How does a small protein grip a surface that mixes aromatic rings, aliphatic side chains, acidic groups and strand backbone? It has to cover the greasy parts without leaving polar groups stranded. That is the problem a minibinder faces on this SH3 domain-containing protein from Actinoplanes.

Target sequence: MRARTGAALAAITLATGGLVATTASPAAASCSHAHSFLDGYIGFISGTDAALRVGPHHTGTACRIVDRAYYGDAAQYHCYTSGSTYNGWSTWTWVYVPSLNKSGWVNDALLYGRGAVEEC

Starting binder: RKKRLKASFLKGLSPEDLNAVARIVLGRPVFFDLKTGELTPRPPDSDDYIEIKPADVDVDDAKDGAEALKAIRAAVKQ

In silico complex, binder last:
């Protein structure tokens, strides 16, 4: 008497490692971006605080923070470029912050007037 | 609406004085610390300070940052 064939069809899902060749653009992942003093205008940090970063990305490839500036600190705007999106802004300005004597990339959402007007 | 301030206007100022002039010209207050004699962008931790508002200072005729700074510091004594 062969009663009960539990045919457990074990569906072996092969995780075929489909190797998707992702061509990462160096510009999209880079924390090294050219800059020059093209805009001659001074503004200030308009957010509560702002990270100065070595590159214009806070996520994806989160570029290292050099220092932080705070609300009201003066910032000398040099030029802007595209980077990761923060608070709806994907443009970043290279600034010099006199109170820190340091420079770095700051997201334009954190800058008075949304940063530099000249693209790098 | 927003004012633009050129870096050349601020040439030769110390970091603290540059910040103070830039803030006043761009319509923001600065704070004179009565204990240190320094201008700061935020109130000092102590109560020994004077707030200097843009309306208290006439910088429109200043030819450079040094003249603007002089006007800002003169407002402390008023």
């Amino acid at each position: 008497m062969r009663a009960r064939t539990g045919a457990a069809l074990a569906a072996i899902t092969l995780a075929t490692g489909g190797l998707v060749a992702t061509t990462a653009s160096p510009a999209a992942a880079s924390c090294s971006h050219a800059h020059s003093f093209l805009d001659g205008y001074i503004g200030f940090i308009s957010g509560t605080d702002a990270a100065l970063r070595v590159g214009p990305h806070h996520t994806g490839t989160a570029c290292r923070i050099v220092d932080r500036a705070y609300y009201g600190d003066a910032a000398q705007y040099h030029c802007y470029t595209s980077g990761s999106t923060y608070n709806g802004w994907s443009t970043w300005t290279w600034v010099y912050v006199p109170s820190l004597n340091k420079s770095g990339w700051v997201n334009d959402a954190l800058l008075y007037g949304r940063g530099a007007v000249e693209e790098c | 609406r927003k004012k633009r301030l050129k870096a050349s206007f601020l040439k030769g100022l110390s970091p603290e004085d540059l910040n103070a002039v830039a803030r006043i010209v761009l319509g923001r207050p600065v704070f004179f610390d009565l204990k240190t004699g320094e201008l700061t962008p935020r109130p000092p931790d102590s109560d020994d300070y004077i707030e200097i508002k843009p309306a208290d200072v006439d910088v429109d005729d200043a030819k450079d940052g040094a003249e603007a700074l002089k006007a800002i510091r003169a407002a402390v004594k008023q």

All structures and binding effects here are computed estimates that only experiment could confirm. Substitutions are always in the binder, and each variant is compared with the baseline, the best design so far. The first baseline has no reliably modelled binding position.

## Variant 1

Q: Determine whether binding rises after R4Q, K6Q and A22G.

A: No, predicted binding falls. Two loop charges disappear, and glycine may loosen the first helix. Neither design docks convincingly, so contacts cannot explain the drop.

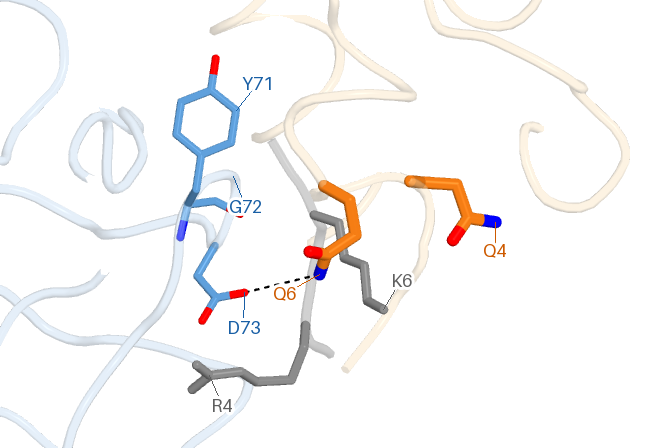
Binder K6Q and R4Q near target Y71, G72 and D73, with old side chains gray, new ones orange and target residues blue. Only one of the repeated predictions is pictured each time, with dashes for its possible hydrogen bonds; only those that persist from model to model count as bonds in the text.

## Variant 2

Q: What is the expected binding outcome of L5Q and A7D?

A: Probably diminished binding. Two nonpolar loop residues become polar, but there is still no dependable interface to interpret. The starting design stays.

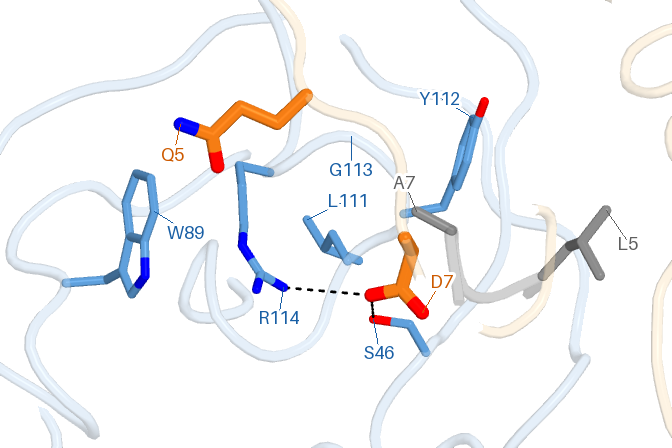
A7D and L5Q, with target W89, Y112 and R114.

## Variant 3

Q: Could you help me understand how K2P and L5M affect recognition?

A: Modelled recognition improves, and a credible complex appears. P2 rests against target Y112 and G113, while M5 lies against target I42 and forms a backbone hydrogen bond with it. Proline may stiffen the loop and flexible methionine may fit the surface, though their contributions are not separated. Both enter the baseline.

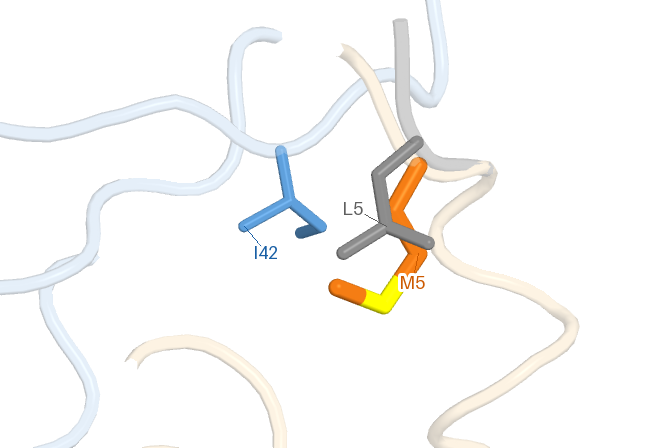
L5M beside target I42.

## Variant 4

Q: Do M5E and P15Q do anything to binding?

A: Yes, they greatly weaken predicted binding, leaving no trustworthy pose. Baseline M5 covers target I42, and P15, in the first helix, meets target P98. Polar replacements plausibly suit these nonpolar partners poorly. Neither is kept.

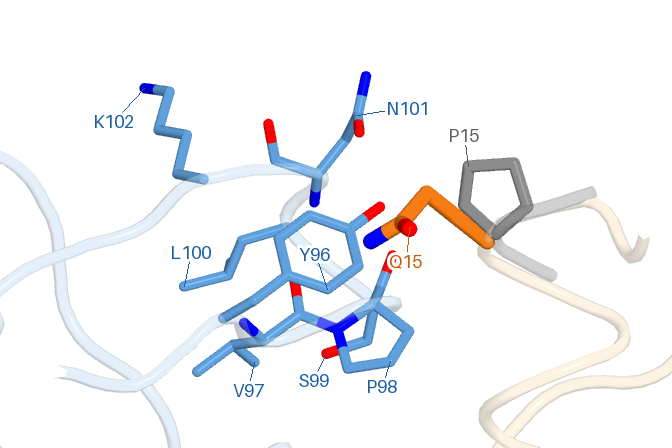
P15Q near target P98 and S99.

## Variant 5

Q: Are R1A and L26Q harmful or helpful?

A: Very harmful, the prediction suggests, and the docking becomes uncertain. R1 only grazes target Y112, whereas helical L26 spans target I42, G43 and F44. Putting an amide on that hydrophobic patch is the likelier cost. The baseline stands.

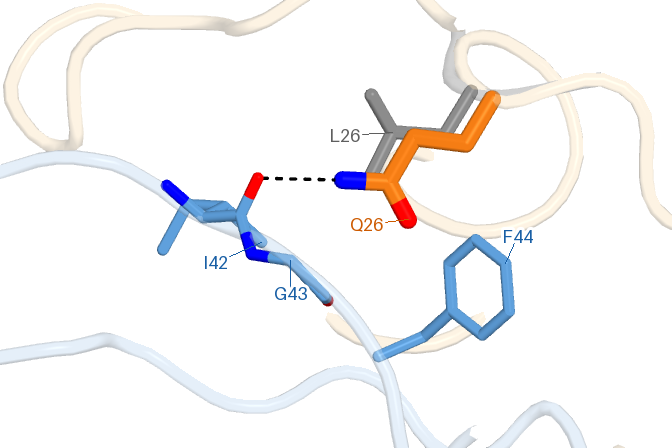
L26Q beside target I42, G43 and F44.

## Variant 6

Q: Determine whether binding rises after R4Y, A7S and L10D.

A: No, computed binding falls sharply and the pose is unresolved. In the baseline loop, R4 lies on target Y41, A7 touches target F37 and Q76 while pairing backbones with G40, and L10 covers target I42. Aspartate against isoleucine looks costly, but any of the three could contribute. All are dropped.

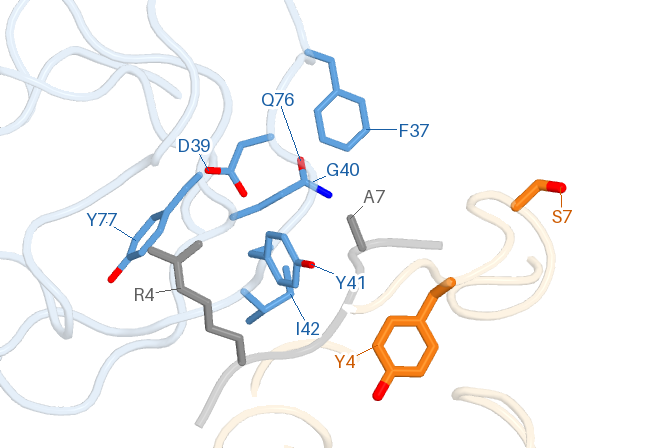
R4Y and A7S, with target F37, G40, Y41 and Q76.

## Variant 7

Q: What is the expected binding outcome of R4D and R42K?

A: Probably much diminished binding, without a settled pose. Aspartate cannot donate R4's hydrogen bond to the target G115 backbone. Binder R42, in a later loop, contacts target Y70 and forms a salt bridge with D73; lysine keeps the charge but lacks the flat guanidinium group. Both arginines stay.

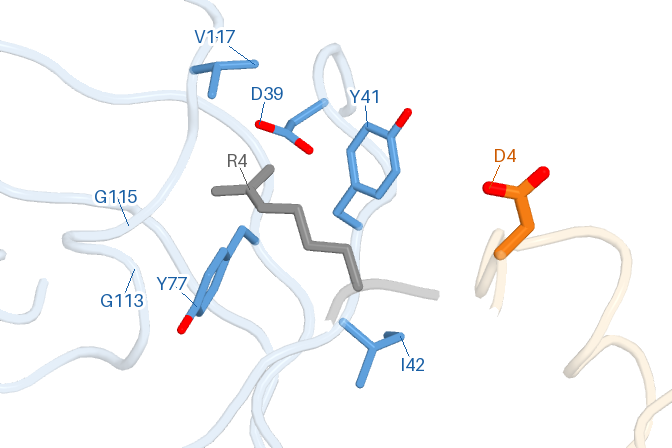
R4D near target D39, Y41 and G115.

## Variant 8

Q: How do M5L and R23K affect recognition of the target?

A: Predicted recognition suffers, and the placement becomes doubtful. Leucine's branching may fit target I42 less well than methionine does. Lysine may miss the hydrogen bond from helical R23 to the target G72 backbone. Neither conservative change is retained.

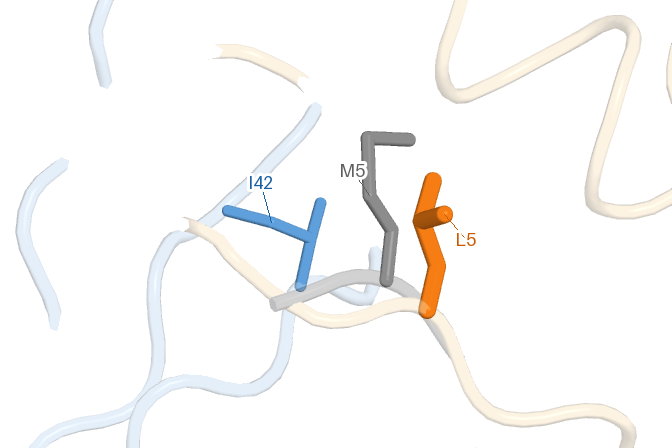
M5L beside target I42.

## Variant 9

Q: Do P15F and N19H do anything to binding at all?

A: Yes, they weaken it severely in the model, which finds no reliable complex. Both original helix residues sit against target P98, where two aromatic rings may be too bulky. The baseline is unchanged.

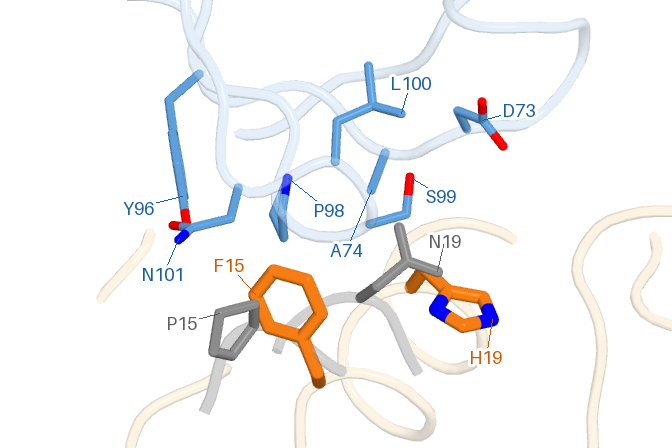
P15F and N19H, with target A74, P98 and S99.

## Variant 10

Q: Are L10F and R42E harmful or helpful?

A: Strongly harmful by prediction, with no clear docking. Phenylalanine may crowd target I42, and glutamate would face target D73 with like charge where arginine makes a salt bridge. Both are discarded.

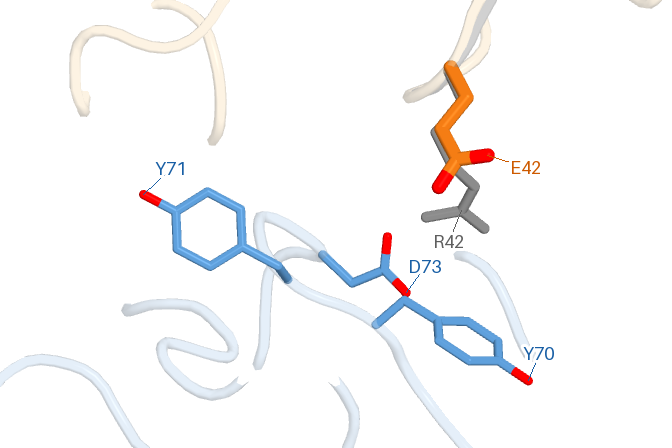
R42E near target Y70, Y71 and D73.

## Variant 11

Q: Determine whether binding rises after R28K and R42W.

A: No, predicted binding drops steeply and the pose is no longer secure. Loop residue R28 lies against target F44 and Y71 and hydrogen-bonds to the latter, which lysine may not reproduce. Tryptophan cannot replace the charge pairing with target D73. Neither is adopted.

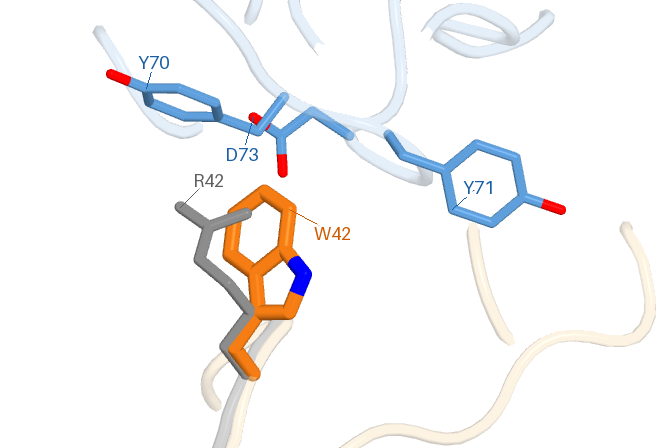
R42W near target Y70, Y71 and D73.

## Variant 12

Q: What is the expected binding outcome of K6M and L26P?

A: Probably far weaker binding, with no convincing pose. Methionine could plausibly take over K6's contact with target Y41. Proline is more suspect, since it can distort the helix and removes leucine's reach across target I42 to F44. The baseline holds.

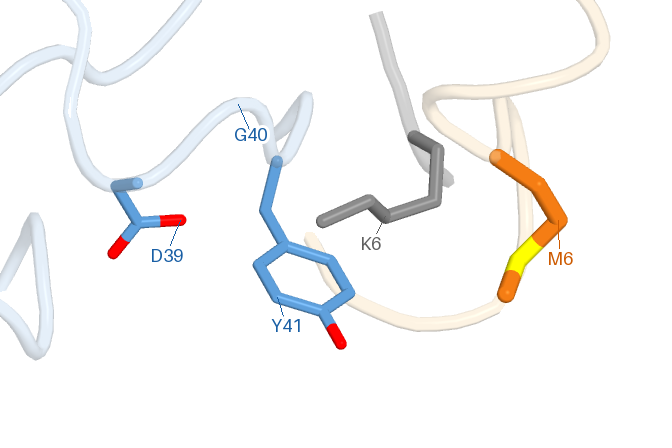
K6M near target D39, G40 and Y41.

## Variant 13

Q: Could you explain how L18N and R28Y affect recognition?

A: Recognition improves in the model. Y28 keeps contact with target F44 and trades Y71 for Y112, a reasonable setting for an aromatic ring. N18 only brushes target A74 and P98, where leucine sat against P98.

Nearby, P15 gains target S99, and N19 reaches target D73 and hydrogen-bonds to the A74 backbone. However, A7 leaves target F37, L26 leaves target I42, and R23 loses its hydrogen bond. The benefit may come from this overall resettling. Both substitutions carry forward.

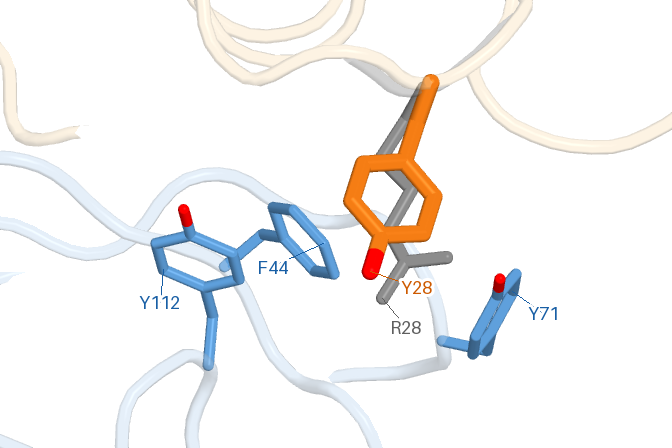
R28Y with target F44, Y71 and Y112.

## Variant 14

Q: Do K6P and Y28R do anything to binding?

A: Yes, computed binding weakens greatly and the pose becomes unreliable. The substitutions remove lysine from target Y41 and tyrosine from target F44 and Y112. Arginine has worked at position 28 before, so the old contacts offer little explanation. The baseline remains.

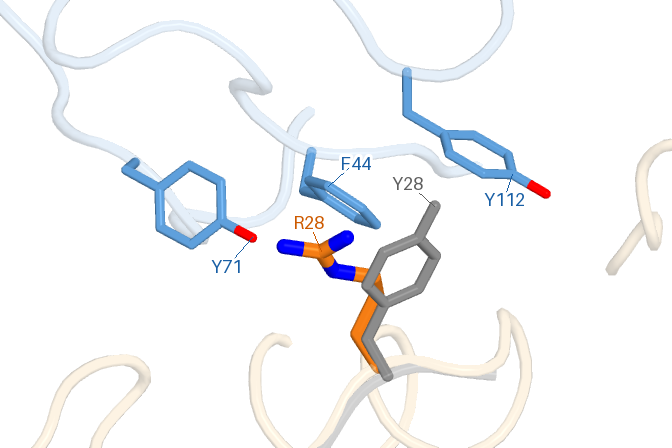
Y28R near target F44, Y71 and Y112.

## Variant 15

Q: Are K6P, R23A and Y28R harmful or helpful?

A: Helpful, according to the prediction. P6 keeps the contact with target Y41, and R28 again meets target F44 and hydrogen-bonds to Y71. A23 makes no lasting contact, giving up arginine's hold on target F44, Y71 and G72, and N19 leaves target D73.

Only R23A distinguishes this from variant 14, so it accounts for the rescue. Perhaps the two arginines compete for the same aromatic patch in this background, although they coexist in variant 3. All three substitutions join the baseline.

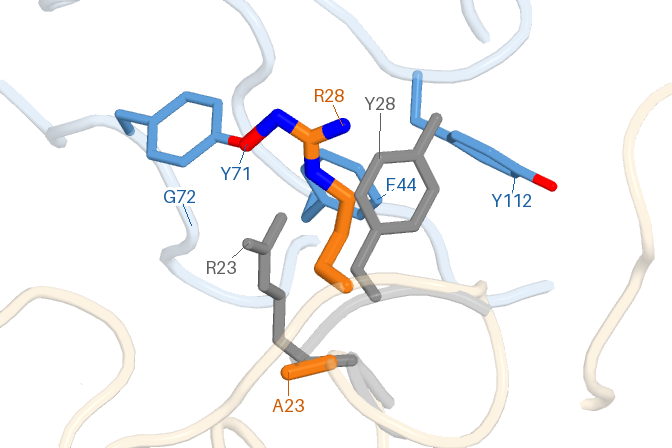
Y28R and R23A, with target F44, Y71, G72 and Y112.

## Variant 16

Q: Determine whether binding rises after N18Q and R28N.

A: Yes, predicted binding rises. The longer Q18 settles against target P98, which asparagine only skims. N28 preserves the target F44 contact and Y71 hydrogen bond with a smaller, neutral side chain. R4 also gains target V117, and R42 regains target Y70. Either substitution could be responsible, and both are kept.

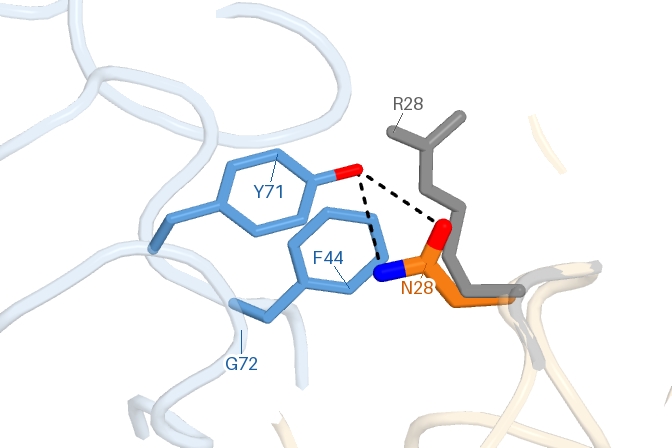
R28N with target F44, Y71 and G72.

## Variant 17

Q: What is the expected binding outcome of L26Y and N28R?

A: Probably unchanged binding. Like leucine, Y26 touches target F44 and Y112; it exchanges G43 for I42 and hydrogen-bonds to the I42 backbone. R28 lies against target F44 and Y71 but lacks N28's hydrogen bond. Gains and losses may cancel, and the baseline stays.

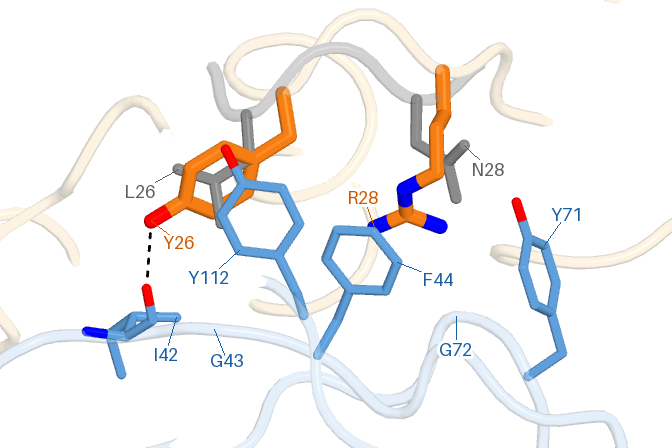
L26Y and N28R, with target I42, F44, Y71 and Y112.

## Variant 18

Q: How do P2R and R4E affect recognition?

A: Predicted recognition suffers badly, with no dependable pose. Baseline R4 now forms a salt bridge with target D39 while lying on Y41 and V117, so glutamate would probably be repelled. P2R also removes the ring resting on target Y112 and G113. Neither is kept.

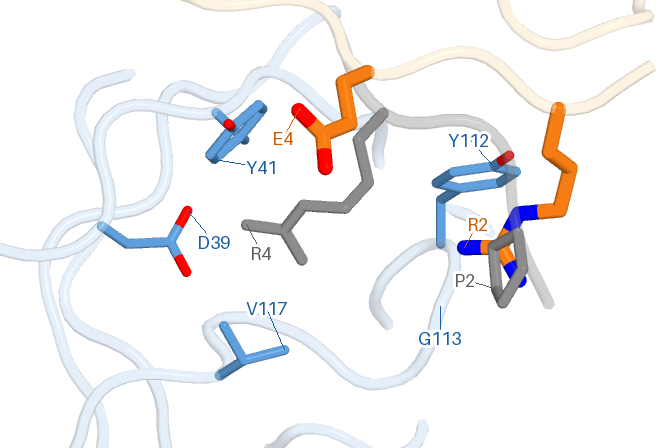
R4E and P2R, with target D39, Y41, Y112 and G113.

## What the target wants

Variant 16 is the best design, with a confidently modelled interface and far better predicted binding than the start. It carries K2P, L5M, K6P, L18Q, R23A and R28N.

Final binder: RPKRMPASFLKGLSPEDQNAVAAIVLGNPVFFDLKTGELTPRPPDSDDYIEIKPADVDVDDAKDGAEALKAIRAAVKQ

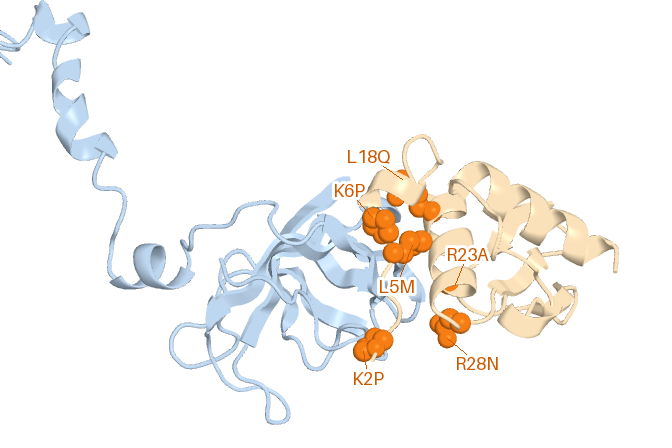
The final complex, with the target pale blue, the binder pale orange and side chains that differ from the start as orange spheres.

The predictions favor an N-terminal loop running along the target strand, with binder M5 and A7 pairing backbones with target I42 and G40. Nonpolar M5, A7 and L10 cover target I42, while binder P2 and P6 rest on target Y112 and Y41. Arginines at binder positions 4 and 42 suit target D39 and D73, each flanked by tyrosine.

In the helix, the models favor P15 and Q18 against target P98, N19 bonding to the target A74 backbone, and leucine or possibly tyrosine at 26 over target F44. Position 28 accepts several side chains that touch target F44, with asparagine also bonding to Y71. A small residue at 23 can help despite making no steady contact.

The predictions argue against acids at binder 4 and 42, small polar or charged groups on the target I42 patch, aromatic bulk at binder 15 and 19, and proline at 26. Because these substitutions all come in combinations, each individual warning remains an inference.